Minibinder design against a Spirosoma PqqD family protein

The binder covered a surface of the Spirosoma PqqD family protein made of several strands, their flanking loops and a short helical stretch, where hydrophobic side chains lay among acidic ones. It was an 84-residue minibinder that met this surface with its second and third helices. All structures and changes in binding described here were predicted by computation, and none was measured.

Target sequence: MIVNQYIISPAIVCENFDNEVIIVNMSRGHYYSLRDASFTIWQGLAAGLSPENLLAYLTTTYTVEENALHQPLRYFLDQLAMEGLIIEGTPAQVDTLPAPENRQAFTSPTLEIYTDMADLLALDPIHDVSPVEGWPIKK

Starting binder sequence: GSDLFAERRASLKKSVKPKIYKKGLLYHAEIILKILDHLLDKVEKEFEEEEEDDEDEDEEEIEKFFEGLERFFDKIIEQLAENQ

Each candidate carried one binder mutation and was compared with the running best, initially the starting design. A mutation was carried forward only where stated.

Y27V replaced a helix 2 tyrosine that had no consistent contact with the target. The candidate ranked lower. Valine made no steady contact either, but the binder shifted and its H38 stopped packing against target D116. The contacts at position 27 did not explain the shift.

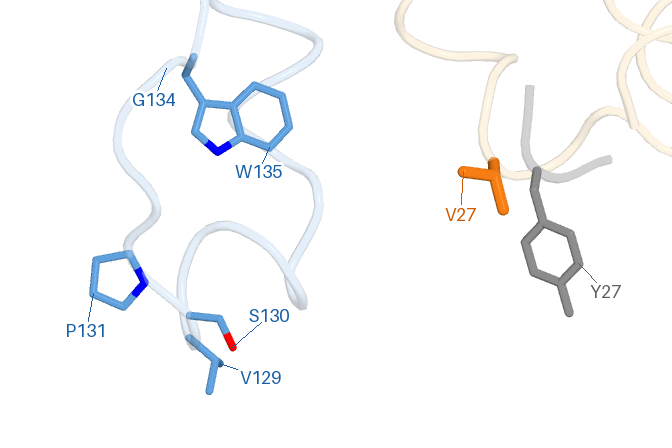
Y27V near target V129, P131 and W135, with the old side chain in gray, the new one in orange and target residues in blue. Dashes in these pictures mark polar contacts in a single prediction; the description keeps to bonds found in a majority of the models.

Q84A changed the binder's C-terminal residue, which had no lasting hold on the target. The modelled interaction got weaker. The complex could not be placed with confidence, and no lost glutamine contact accounted for that.

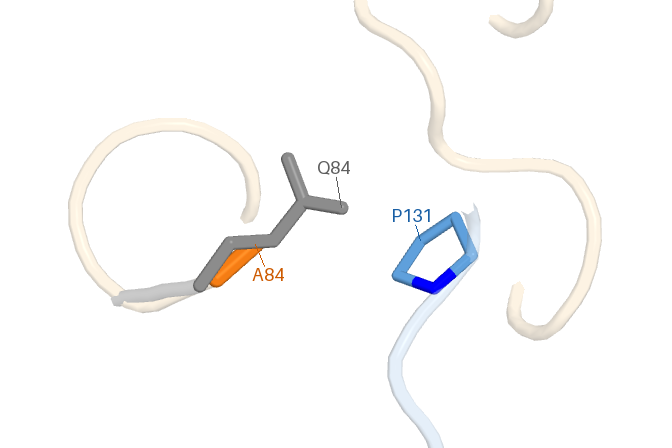
Q84A laid onto the earlier pose, near target P131.

G24D put an acid in place of a loop glycine that made no regular target contact. This was expected to reduce affinity. No reliable pose emerged; perhaps the loop needed glycine's backbone freedom.

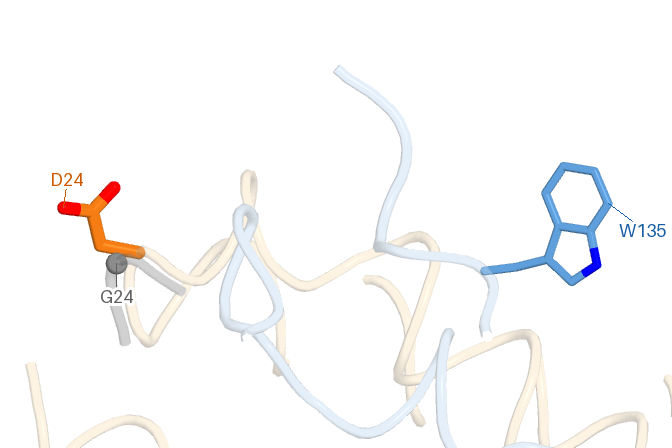
G24D near target W135.

F72Y added a hydroxyl to a helix 3 ring that packed against target V13, C14, E15, I22 and V24. The candidate ranked far lower, and its placement was uncertain. The largely hydrophobic patch probably offered the hydroxyl neither room nor a hydrogen-bond partner.

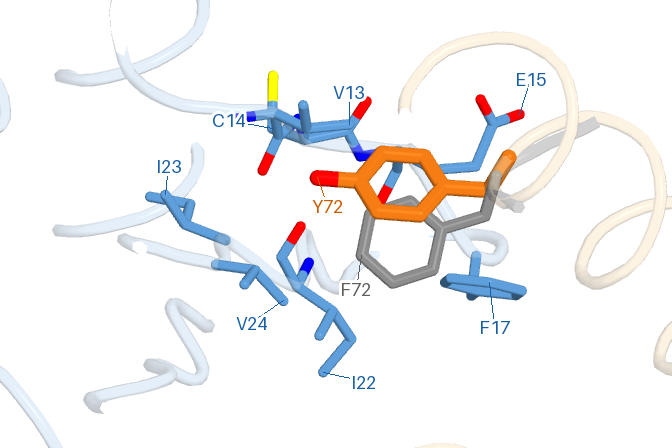
F72Y laid onto the earlier pose, among target V13, C14, E15, F17, I22 and V24.

I76V shortened a helix 3 side chain resting on target V13. The modelled interaction weakened, and no dependable pose was found. Even one methyl group may have mattered for filling the space beside V13.

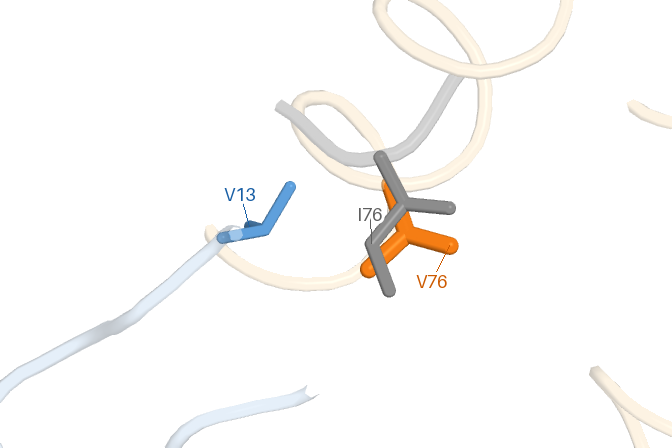
I76V beside target V13.

L69A trimmed a helix 3 leucine that packed against target F17. The candidate ranked higher and became the running best. Alanine only grazed F17, which now also lay against binder F72. The leucine may have crowded the target's ring, with the smaller residue letting the helix settle beside it.

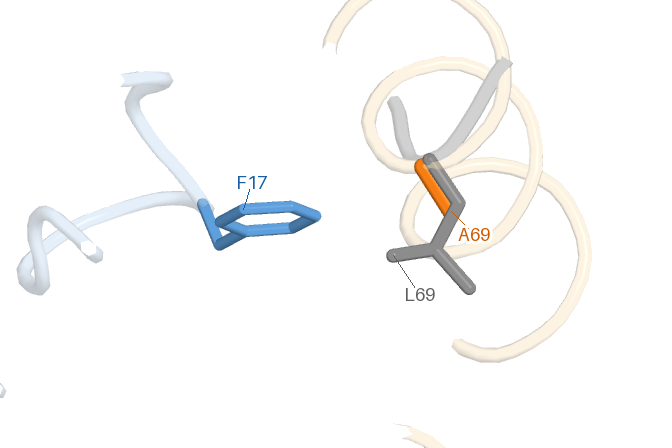
L69A beside target F17.

F72L swapped an aliphatic side chain for the ring, which by then touched target V13, C14, E15, F17, I22 and V24. The mutation was expected to reduce affinity. Leucine kept the other contacts but lost V13 and V24, although binder I76 reached V24. It was apparently too small to span the patch.

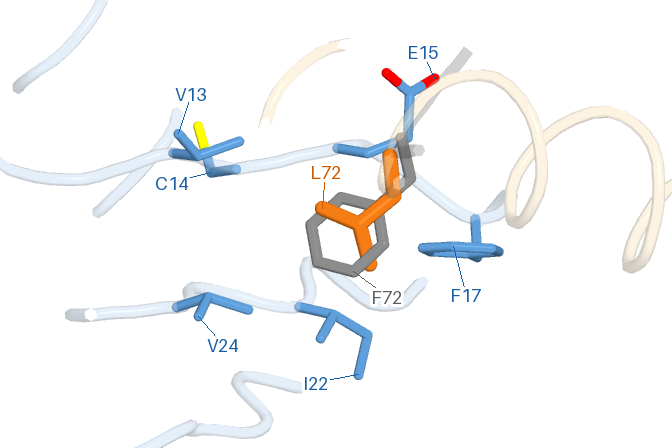
F72L among target V13, C14, E15, F17, I22 and V24.

L80F enlarged a helix 3 residue lying against target M26. The ranking stayed about the same, so leucine remained. Phenylalanine touched the same methionine and found no new partner, suggesting that this spot tolerated bulk without rewarding it.

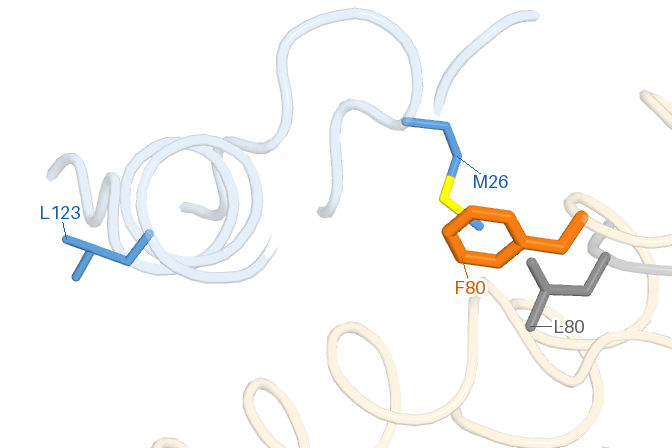
L80F near target M26 and L123.

K75I removed a helix 3 lysine that packed on target V13, hydrogen-bonded to the backbone of C14 and formed a salt bridge with E15. The modelled interaction got much weaker, with no trustworthy pose. Isoleucine could supply neither polar bond, which was the likely cause.

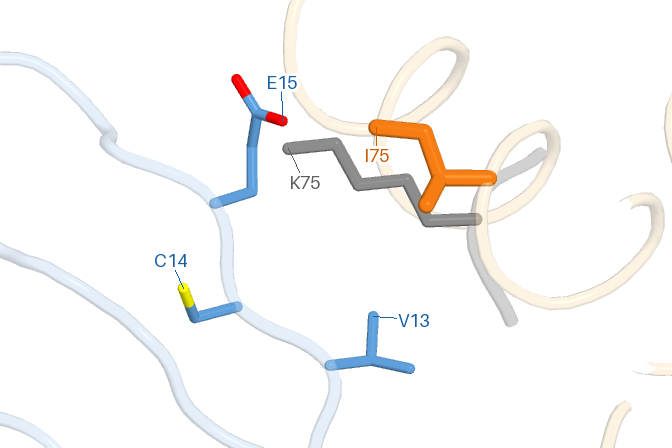
K75I laid onto the earlier pose, beside target V13, C14 and E15.

Y27G removed the side chain of the helix 2 tyrosine, which still lacked a steady target contact. Predicted affinity was essentially unchanged, and tyrosine stayed. Glycine made no steady contact either, so the earlier setback with valine was hard to blame on losing the ring.

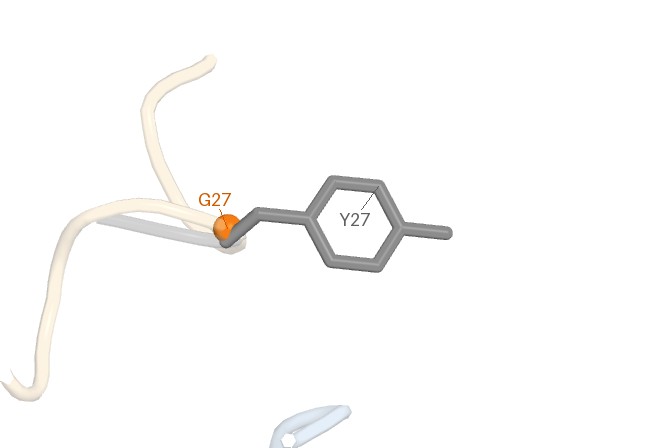
Y27G, with the old binder laid onto the new pose and no target residue close enough to draw.

A69Q placed a longer, polar side chain where alanine just brushed target F17. The candidate ranked far lower and could not be docked with confidence. Together with alanine's advantage over leucine, this suggested that space beside F17 was limited.

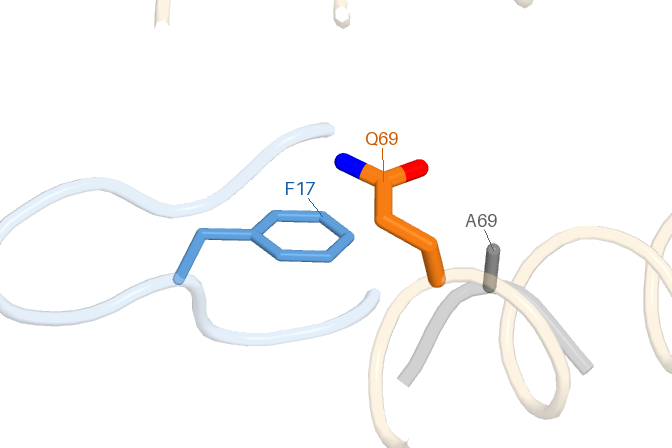
A69Q beside target F17.

K42N shortened a helix 2 lysine that lay against target Y31 and Y114. A large reduction in affinity was expected, and the pose became unreliable. Asparagine probably lacked the reach to lie along those rings, and it also gave up a positive charge near an acidic surface.

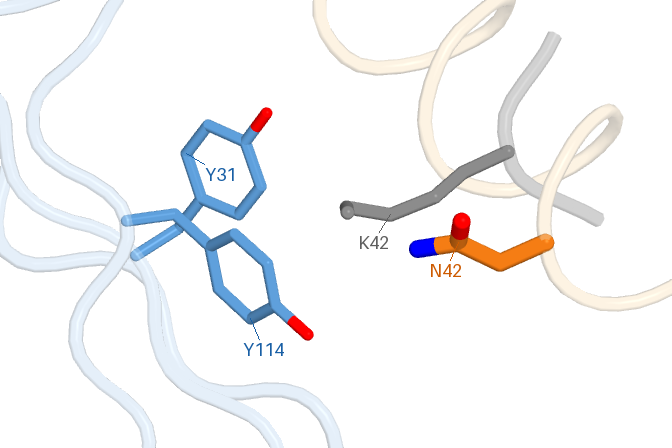
K42N beside target Y31 and Y114.

I35F introduced a ring on helix 2 where the running best's isoleucine touched only target M117. The modelled interaction got much stronger, and this candidate became the running best, carrying L69A + I35F. Phenylalanine packed against target V24, Y31 and M117, and binder I76 gained V24. Binder L80 left target M26, while binder E46 lost both a salt bridge with target R35 and an unfavorable approach to E20. The ring seemed to fill a hydrophobic hollow between the target's strands and helix.

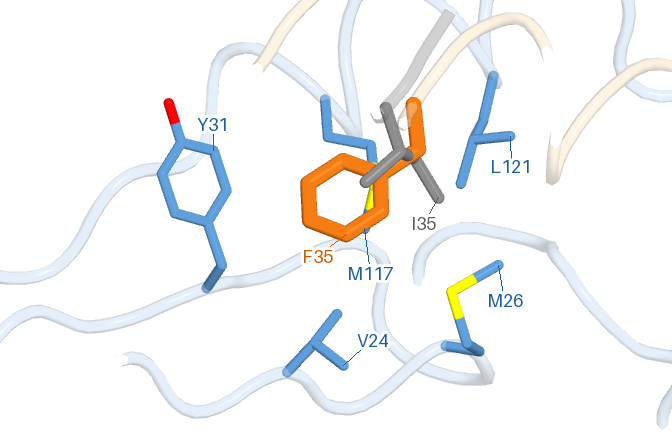
I35F among target V24, M26, Y31, M117 and L121.

L39V altered a helix 2 leucine that had touched target Y31 at the start but no longer made a steady contact. The candidate ranked far lower. Valine made none either, so target contacts did not explain the drop. Its branching close to the backbone may have disturbed the helix or the binder's own packing.

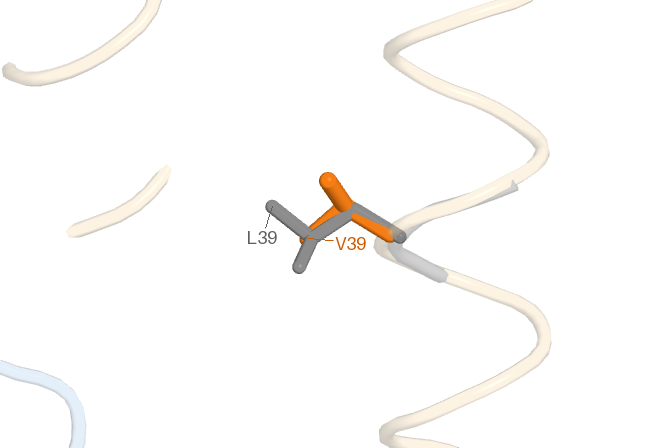
L39V, with the old binder laid onto the new pose and no target residue close enough to draw.

F72L was tried again, now alongside binder F35, with the original ring still covering target V13, C14, E15, F17, I22 and V24. The modelled interaction again got weaker. Leucine held only C14, E15 and F17, and binder L80 returned to target M26. The new ring on helix 2 evidently could not stand in for this one.

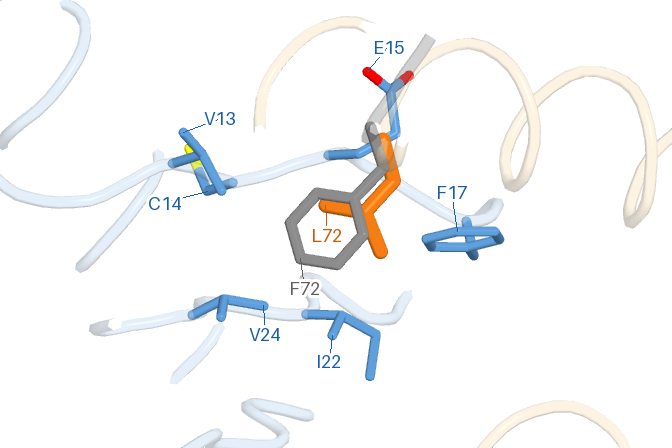
F72L in the I35F background, among target V13, C14, E15, F17, I22 and V24.

H28F changed a helix 2 histidine that skimmed target V129. The candidate ranked about level with the running best and was not kept. Phenylalanine packed on target W135 instead, a peripheral contact that appeared to add little.

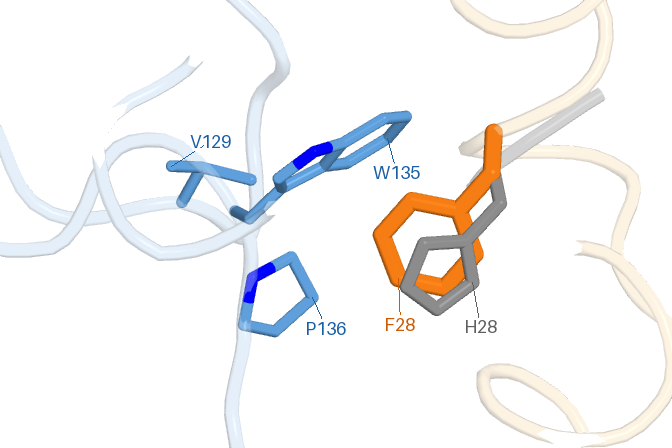
H28F near target V129, W135 and P136.

K75E reversed the charge of the lysine that engaged target V13, the C14 backbone and E15. It was expected to reduce affinity. Glutamate still packed on V13, but lost the hydrogen bond and salt bridge and put a negative charge beside E15. Elsewhere, binder E46 was back near target R35 and E20, and binder L80 on M26. As with isoleucine, losing lysine's amino group was the likely cost.

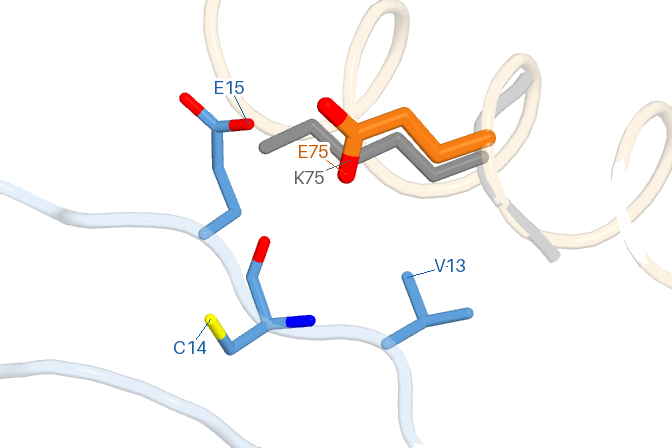
K75E beside target V13, C14 and E15.

F72H substituted a smaller, polar ring for the phenylalanine spanning target V13, C14, E15, F17, I22 and V24. The candidate ranked far lower, without a credible pose. Like tyrosine, histidine probably brought polar atoms into a patch better suited to hydrocarbon.

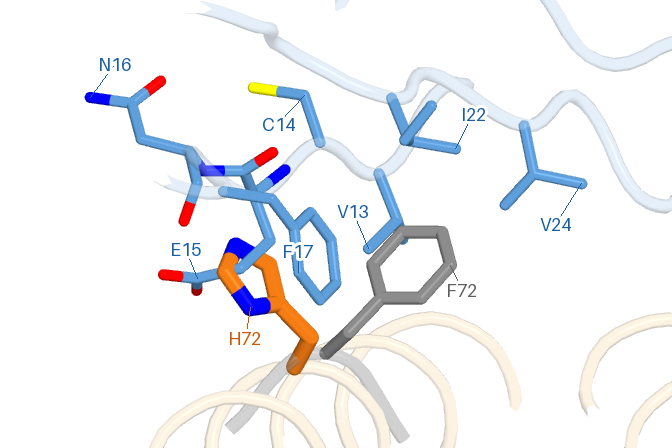
F72H laid onto the earlier pose, among target V13, C14, E15, F17, I22 and V24.

H28Y placed tyrosine at the helix 2 site where histidine lightly touched target V129. The modelled interaction hardly changed, and histidine stayed. Tyrosine packed on target L123; with two rings finding different partners to no benefit, this position appeared permissive.

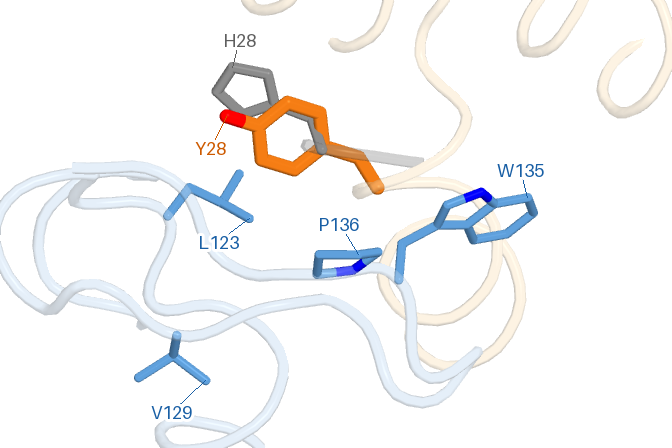
H28Y near target L123, V129, W135 and P136.

The best design overall was L69A + I35F, which ranked far higher than the start and had a confidently predicted interface.

Final binder sequence: GSDLFAERRASLKKSVKPKIYKKGLLYHAEIILKFLDHLLDKVEKEFEEEEEDDEDEDEEEIEKFFEGAERFFDKIIEQLAENQ

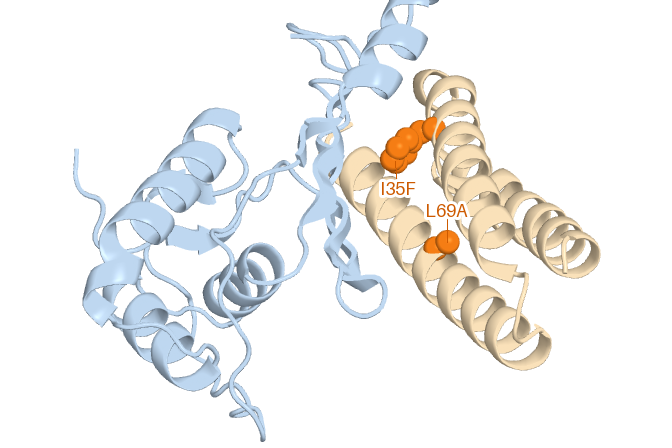
The final complex, with the target in pale blue, the binder in pale orange and the side chains that differ from the start as orange spheres.

The predictions favored a hydrophobic center built on two binder phenylalanines: F35 against target V24, Y31 and M117, and F72 across the strands from V13 to V24. Binder I76 supported them, reaching target V13, V24 and M26 in the final model, and was preferred to valine. Position 69 did best with a small side chain beside target F17.

Around that center, the predictions favored long, positive side chains: binder K75 at target C14 and E15, and K42, which ended in a salt bridge with target D116. Binder K64 and R71 paired with target D18 and E15, H38 hydrogen-bonded to target Y31 and D116, and Q79 to the backbone of P10 and I12, though none of these binder residues was mutated. Larger rings at binder positions 28 and 80 brought no predicted gain. The changes to avoid were a polar or smaller residue at 72, a longer one at 69, loss of lysine at 42 or 75, and Y27V, L39V, G24D and Q84A, which ranked lower even though the residues they replaced had no steady target contact.